Review of minibinder variants against a Streptomyces ABM domain-containing protein

The target was an ABM domain-containing protein from Streptomyces: MAEKFVQIIAFETDRIDEMRTLATDIDRRFGGMQHGPTYQAVLKDKSKDDRYYEVLEFASLEAAGRSRHDPGARAFAERMAALCTSPPSFIECDLLESSRPS

The starting binder was: GLTMEEFYDELDAAIPFLMKKATPEQIAAFFQGLADRAASPDVREEAAYEKGRFLEFVVEMSENAEHRATAQRLLDEVKASADYKAYIEKHR

Here is the predicted structure of the unmutated complex.
């Protein structure tokens, strides 16, 4: 089985509502790109003001690489970075295990 | 001919131009040029798909009404093409 790829983006913003609106607008217009994330979540760090994490899961490292060339993904990344108070940081992971309790 | 890796290397280098400066006709010509050099049908089909994504970006995001209209026309053409349809069917 091929290992899934996970990217975690840590970012800080005092404009999270604008960022969520931006994400919704781009997804509405450009959702359904091939090789896009198989899972996406946005997390608020409860211990720090204005600190968030975006978790993106892709079928493979190759899929993540192809997704990065998509103009919707590029436009979101550029505009997201402009809303951050410092440059985002990126953590790349192999997905070793996941499950969905029933 | 152009391999999938070479295709994406050229696309990556061109993205600033394609997203910030290119007219819809220049976008279409860029991807047609890559398709004409494709080493395999897979690369040619990928070029058709990406042409559609970049044209759709103009349709959805450009403030220039003439560019939006031209991009919509070119987008309709590429979506009707055999290469684009083959890509979509392959990744259904």
């Amino acid at each position: 089985m091929a290992e899934k790829f996970v990217q975690i983006i840590a970012f800080e913003t005092d404009r999270i509502d604008e960022m969520r609106t931006l994400a919704t607008d781009i997804d509405r217009r450009f959702g359904g790109m091939q090789h896009g994330p198989t899972y996406q979540a946005v997390l608020k760090d409860k211990s720090k003001d204005d600190r968030y994490y975006e978790v993106l899961e892709f079928a493979s490292l190759e899929a993540a690489g192809r997704s990065r060339h998509d103009p919707g993904a590029r436009a979101f990344a550029e505009r997201m970075a402009a809303l951050c108070t410092s440059p985002p940081s990126f953590i790349e992971c192999d997905l070793l295990e996941s499950s969905r309790p029933s | 001919g152009l391999t999938m890796e070479e295709f994406y290397d050229e696309l990556d280098a061109a993205i600033p131009f394609l997203m910030k400066k290119a007219t819809p006709e220049q976008i279409a010509a860029f991807f047609q040029g890559l398709a004409d050099r494709a080493a395999s049908p897979d690369v040619r089909e990928e070029a058709a798909y990406e042409k559609g994504r970049f044209l759709e970006f103009v349709v959805e995001m450009s403030e220039n009404a003439e560019h939006r209209a031209t991009a919509q026309r070119l987008l309709d053409e590429v979506k009707a093409s055999a290469d684009y349809k083959a890509y979509i069917e392959k990744h259904r």

All structures and binding effects described here were computed rather than observed.

The first trial, Tyr49Leu in the binder's third helix, was a large predicted regression from the starting design. The tyrosine had rested against target Gln34 and hydrogen-bonded to its backbone, whereas leucine, shorter and without a hydroxyl, found no lasting contact. Only improvements were carried forward, so the starting sequence remained the working design.

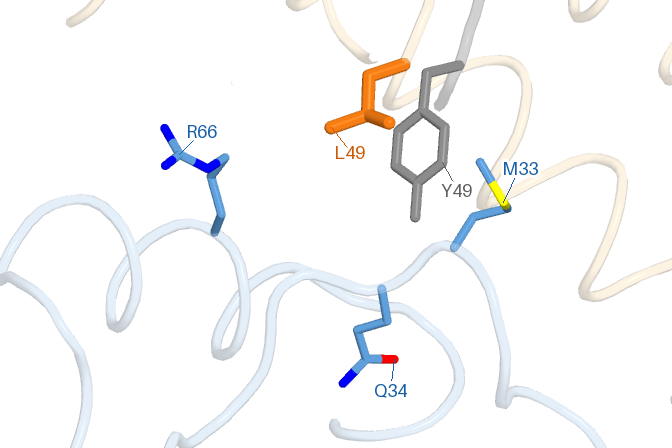
Tyr49Leu, with the old side chain in gray, the new one in orange, and target Met33, Gln34 and Arg66 in blue. Each close-up shows one of several predicted models, with close polar atoms joined by dashes; the text goes by what most predictions agree on, which may be fewer bonds.

As a variant of the working design, Tyr8Glu/Phe54Leu was predicted to be a weaker binder. In the first helix, Tyr8 had lain against target Arg66 and His69; glutamate formed a salt bridge with the arginine but left the histidine. In the third helix, Leu54 still touched target Pro71. Losing either aromatic ring could have been responsible.

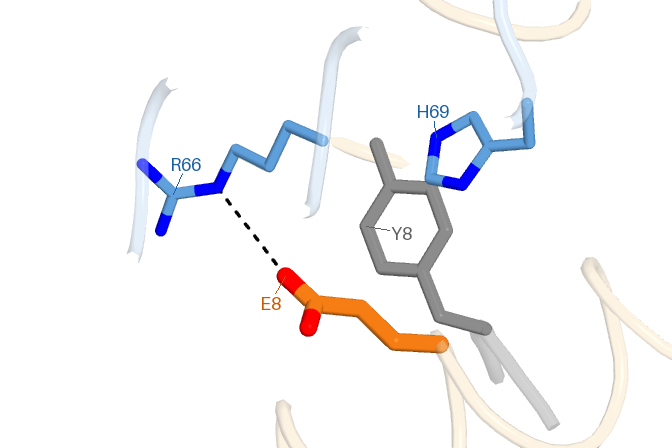
Tyr8Glu with target Arg66 and His69.

The binder with Met4Tyr/Lys20Arg was expected to bind about as avidly as the working design. Both first-helix positions kept their roles: residue 4 only grazed target Arg66, and residue 20, still positive, retained its salt bridge with target Glu78.

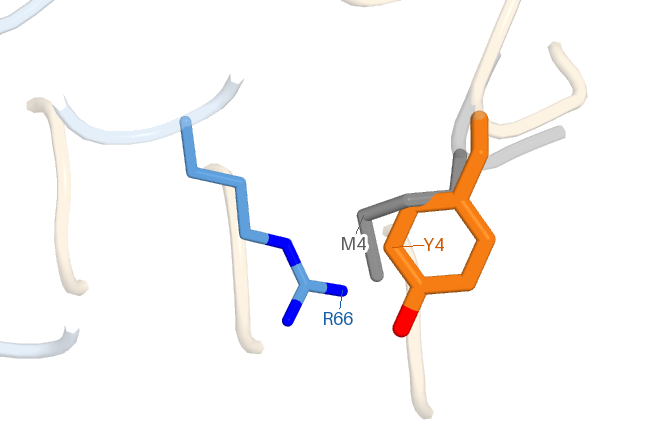
Met4Tyr with target Arg66.

The Tyr8Arg substitution greatly reduced predicted affinity. Arginine kept none of the tyrosine's packing against target Arg66 and His69, and the binder adopted a different pose. A positive charge beside that target arginine was probably unfavorable.

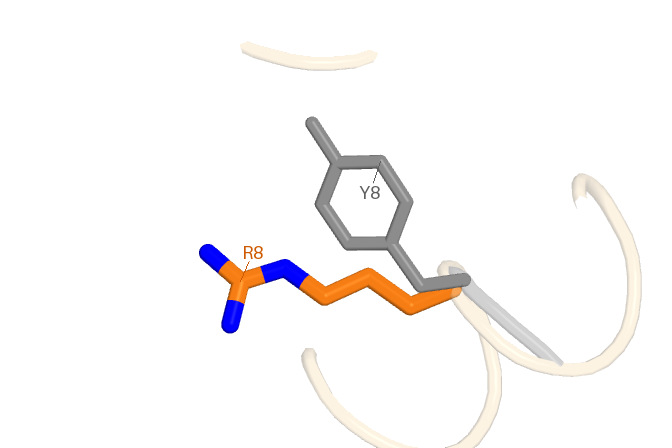
Tyr8Arg, with the old binder laid onto the new pose.

With the working design as the baseline, Phe54Ala sharply lowered computed affinity. The phenylalanine had met target Pro71, and with alanine the binder could not be placed reliably. A methyl group was presumably too small to preserve that hydrophobic contact.

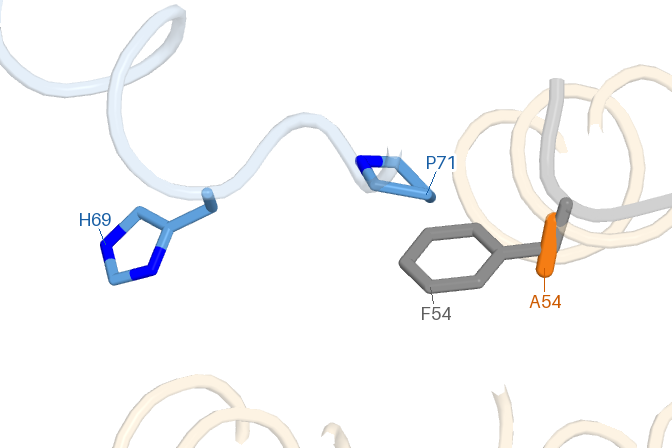
Phe54Ala with target His69 and Pro71.

Met61Lys, in the third helix, was modelled as a large regression from the working design. Methionine had nestled against target Arg29 and Phe30. Lysine gave up that packing and brought its charge near target Arg79, suggesting that repulsion added to the loss.

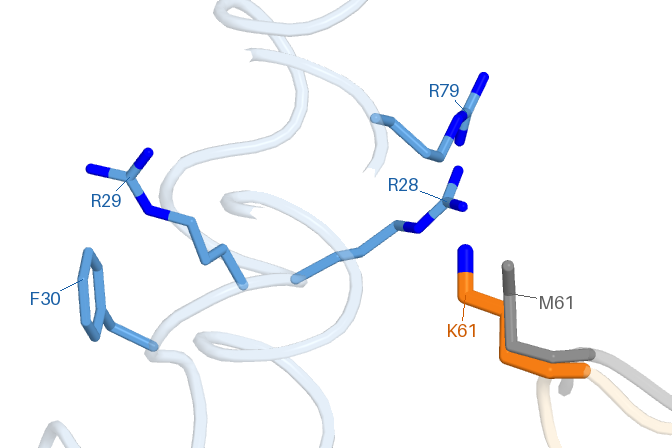
Met61Lys with target Arg28, Arg29, Phe30 and Arg79.

The Asp12Glu/Glu56Leu variant was predicted to be a stronger binder than the working design. In the first helix, the longer Glu12 kept the contact with target His69 and the salt bridge with target Arg74, and added a hydrogen bond to the histidine. In the third, Leu56 offered target Phe30 a nonpolar neighbor in place of a charged one. Either could have supplied the gain, which came although binder Lys20, Arg53 and Phe57 lost side-chain contacts with target Glu78, Phe30 and Ala75, respectively. This variant became the working design.

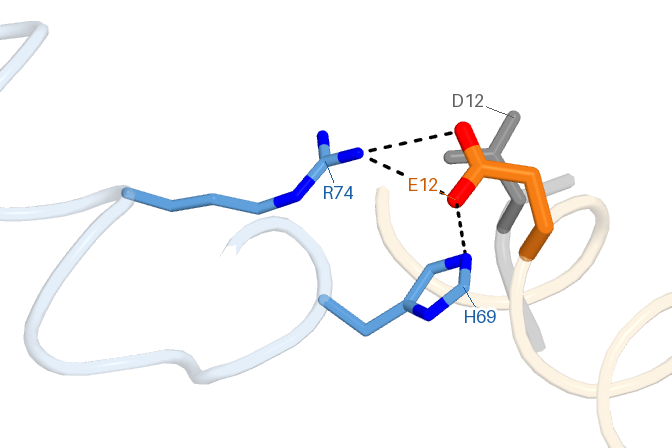
Asp12Glu with target His69 and Arg74.

The binder with Phe57Ile was expected to bind far less avidly than the new working design. This third-helix position touched target Phe30 and Pro71 both before and after. Elsewhere, binder Met61 reached target Ala75 and binder His91 left target Gln34. These shifts did not explain so large a drop, though a flat ring may have fitted better than a branched chain.

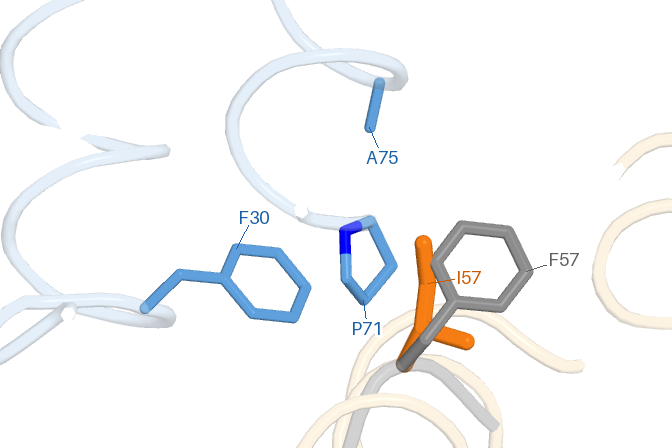
Phe57Ile with target Phe30, Pro71 and Ala75.

The Met61Leu substitution was roughly neutral for predicted affinity. In the working design, methionine now lay against target Phe30 and Arg79, and leucine retained only Phe30. Nonpolar contact with that ring appeared to be enough.

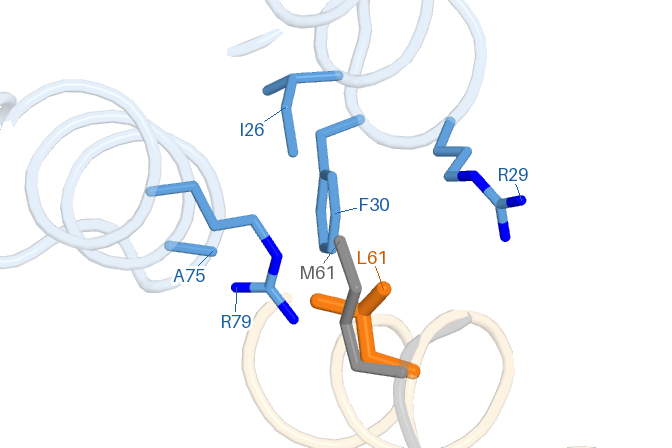
Met61Leu with target Ile26, Arg29, Phe30, Ala75 and Arg79.

Relative to the working design, Arg53Leu greatly lowered modelled affinity. From the third helix, arginine had formed a salt bridge with target Asp70 and a hydrogen bond to the backbone of target Phe30. Leucine preserved only the packing against target Met33 and Pro71, while binder Tyr49 and Tyr87 slipped off target Gln34. The arginine's polar contacts may have helped hold its neighbors in place.

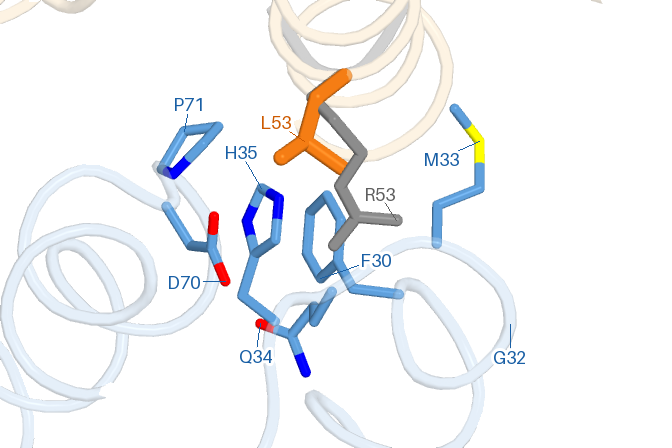
Arg53Leu with target residues including Phe30, Met33, Asp70 and Pro71.

Glu12Asp/Phe57Tyr was a large computed regression from the working design. Asp12 still engaged target His69, but its salt bridge moved from target Arg74 to Arg68. Tyr57 stayed against target Phe30 and Pro71, while binder Arg53 lost its backbone hydrogen bond and packing around target Gln34 thinned. The added hydroxyl may have suited this nonpolar site poorly, but the trial did not separate the substitutions.

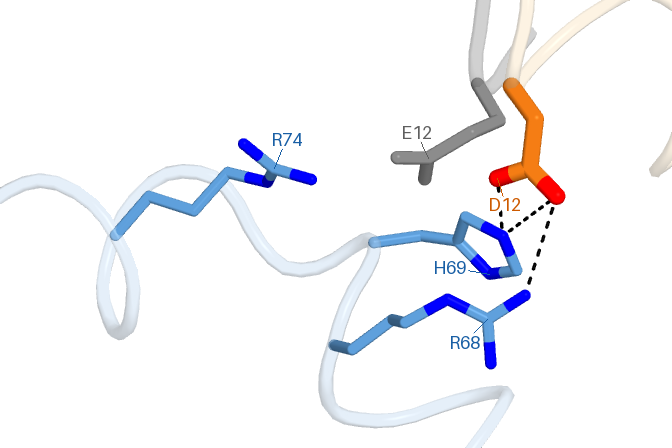
Glu12Asp with target Arg68, His69 and Arg74.

As a variant of the working design, Glu60Ile/Met61Trp was a weaker binder in the predictions. Ile60, in the third helix, kept the backbone hydrogen bond to target Arg29 and the packing against Arg29 and Phe30, but lost the salt bridge to that arginine. Trp61 spread over target Ile26, Phe30, Ala75 and Arg79, while binder Arg53 left target Met33. The missing charge or the added bulk may have outweighed the wider coverage.

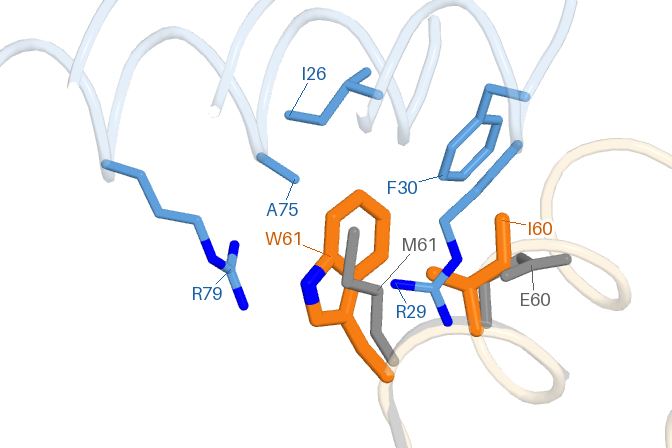
Glu60Ile/Met61Trp with target Ile26, Arg29, Phe30, Ala75 and Arg79.

The binder with Tyr49Leu, now on the Asp12Glu/Glu56Leu background, was expected to bind less avidly than the working design. Leucine touched target His35 this time, and binder Arg53 and Leu56 made new contacts with target Met33, which may have softened the penalty. Target Gln34, however, lost its hydrogen bond and packing with binder residue 49, along with its contacts to binder Tyr87 and His91.

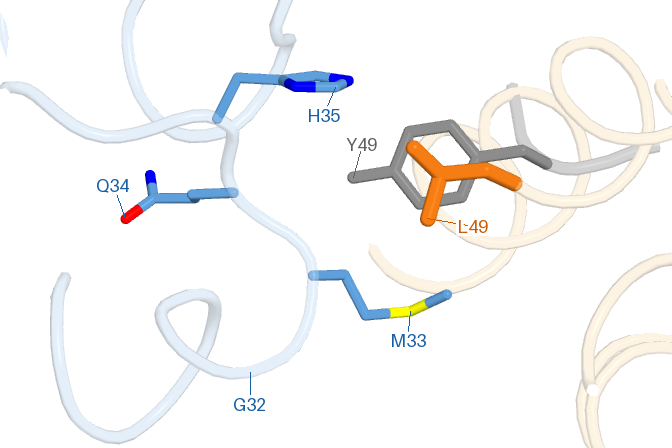
Tyr49Leu with target Gly32, Met33, Gln34 and His35.

The Glu12Ala/Arg53Lys substitutions reduced predicted affinity. Alanine still touched target His69 but could neither hydrogen-bond to it nor pair with target Arg74. Lysine kept the salt bridge with target Asp70 but lost target Met33 and the hydrogen bond to the Phe30 backbone. Both positions shed polar contacts, so neither could be singled out.

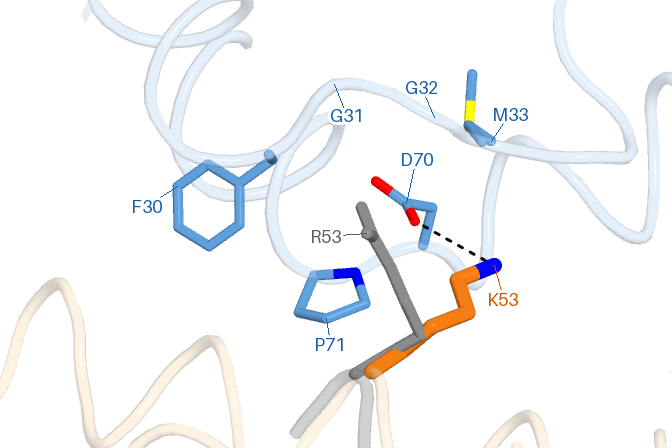
Arg53Lys with target residues including Phe30, Met33, Asp70 and Pro71.

With the working design as the baseline, Glu60Asp lowered computed affinity. The backbone hydrogen bond and the packing against target Arg29 and Phe30 survived, but the salt bridge with Arg29 did not. Aspartate, one methylene shorter, apparently lacked the reach.

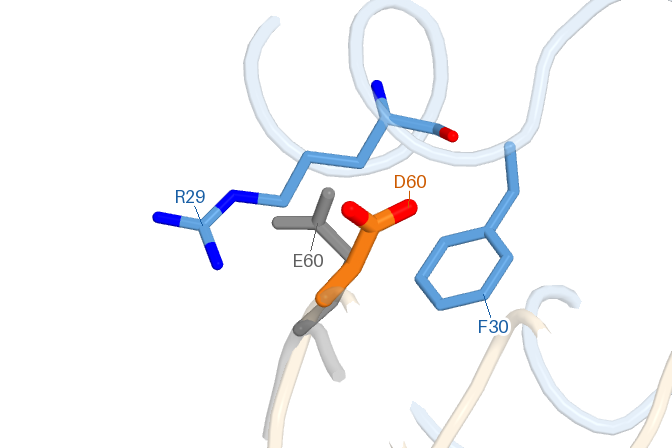
Glu60Asp with target Arg29 and Phe30.

Val58Met/Lys85Gln brought essentially no predicted change from the working design. Neither position, in the third and fifth helices respectively, engaged the target consistently before or after. Binder Ile88 picked up target Gln34 as binder His91 moved from it to target His35, with no evident consequence.

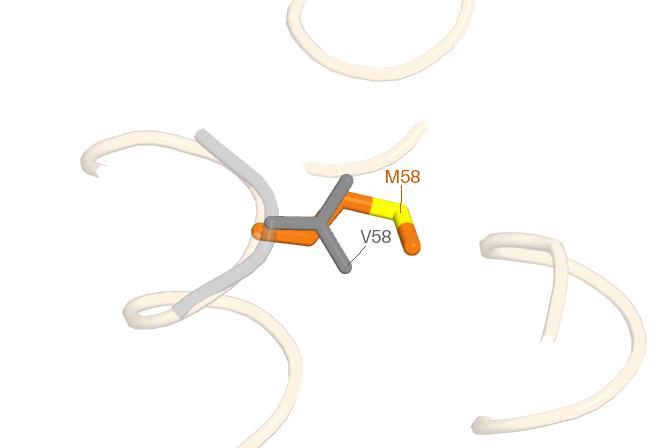
Val58Met, with no target residue near enough to be drawn.

The Glu50Trp variant was modelled as a stronger binder than the working design. Glutamate at this third-helix position had made no stable contact, whereas tryptophan lay against target Arg66, His69 and Asp70. Binder Leu11 also reached target His69, and binder His91 met target His35. The broad indole probably filled unused space, and removing a negative charge near target Asp70 may have helped. Glu50Trp joined the working design.

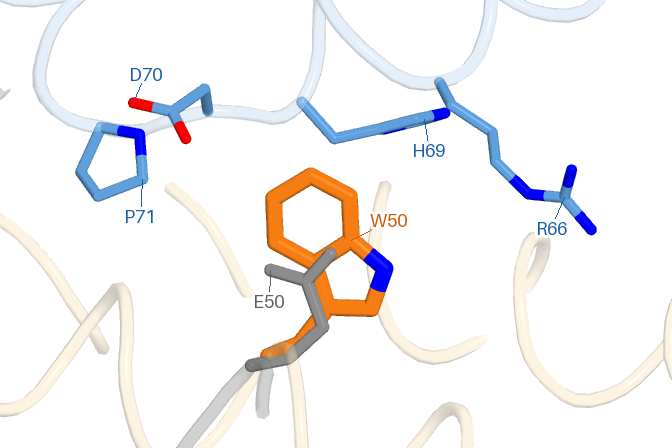
Glu50Trp with target Arg66, His69, Asp70 and Pro71.

The binder with Met4Leu was expected to bind about as avidly as this working design. Methionine had no persistent contact and leucine merely brushed target Arg66, consistent with a position at the edge of the interface.

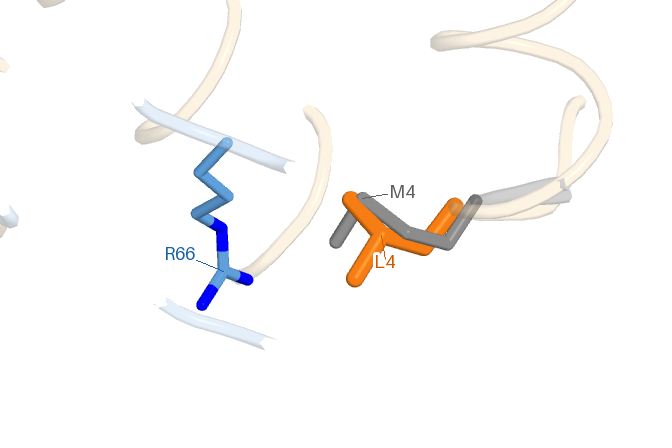
Met4Leu with target Arg66.

The best design overall carried Asp12Glu/Glu50Trp/Glu56Leu and ranked far above the start, with a confidently predicted interface: GLTMEEFYDELEAAIPFLMKKATPEQIAAFFQGLADRAASPDVREEAAYWKGRFLLFVVEMSENAEHRATAQRLLDEVKASADYKAYIEKHR

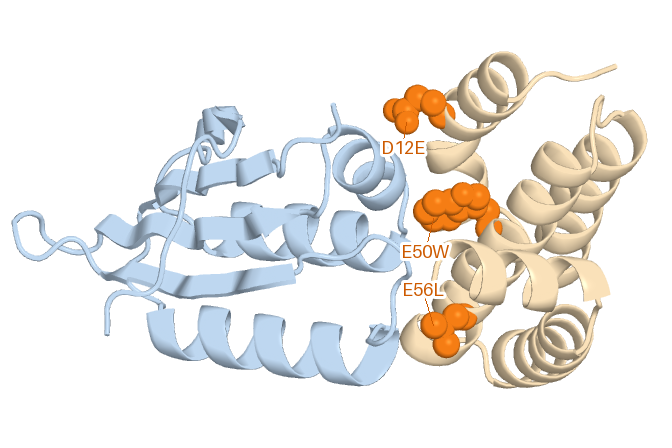
The final complex, with the target in pale blue, the binder in pale orange and side chains that differ from the start as orange spheres.

The predictions favored a binder that covered target Phe30 and Pro71 with nonpolar side chains: phenylalanine at binder positions 54 and 57, and methionine or leucine at 61. They also favored aromatic rings on either side, with binder Tyr8 and Trp50 against target Arg66 and His69, and binder Tyr49 bonded to the backbone of target Gln34. The preferred charged residues were long ones, with binder Arg53 facing target Asp70, binder Glu60 facing target Arg29, and binder Glu12 facing target His69 and Arg74. The gain from Glu12 and Leu56 was shown only for the pair.

Substitutions at binder positions 4, 20, 58 and 85 made little predicted difference. The predictions argued against positive charge at 8 or 61, near the target's arginines, and against leucine at 49 or 53, alanine at 54, a shorter acid at 60, and isoleucine or possibly tyrosine at 57.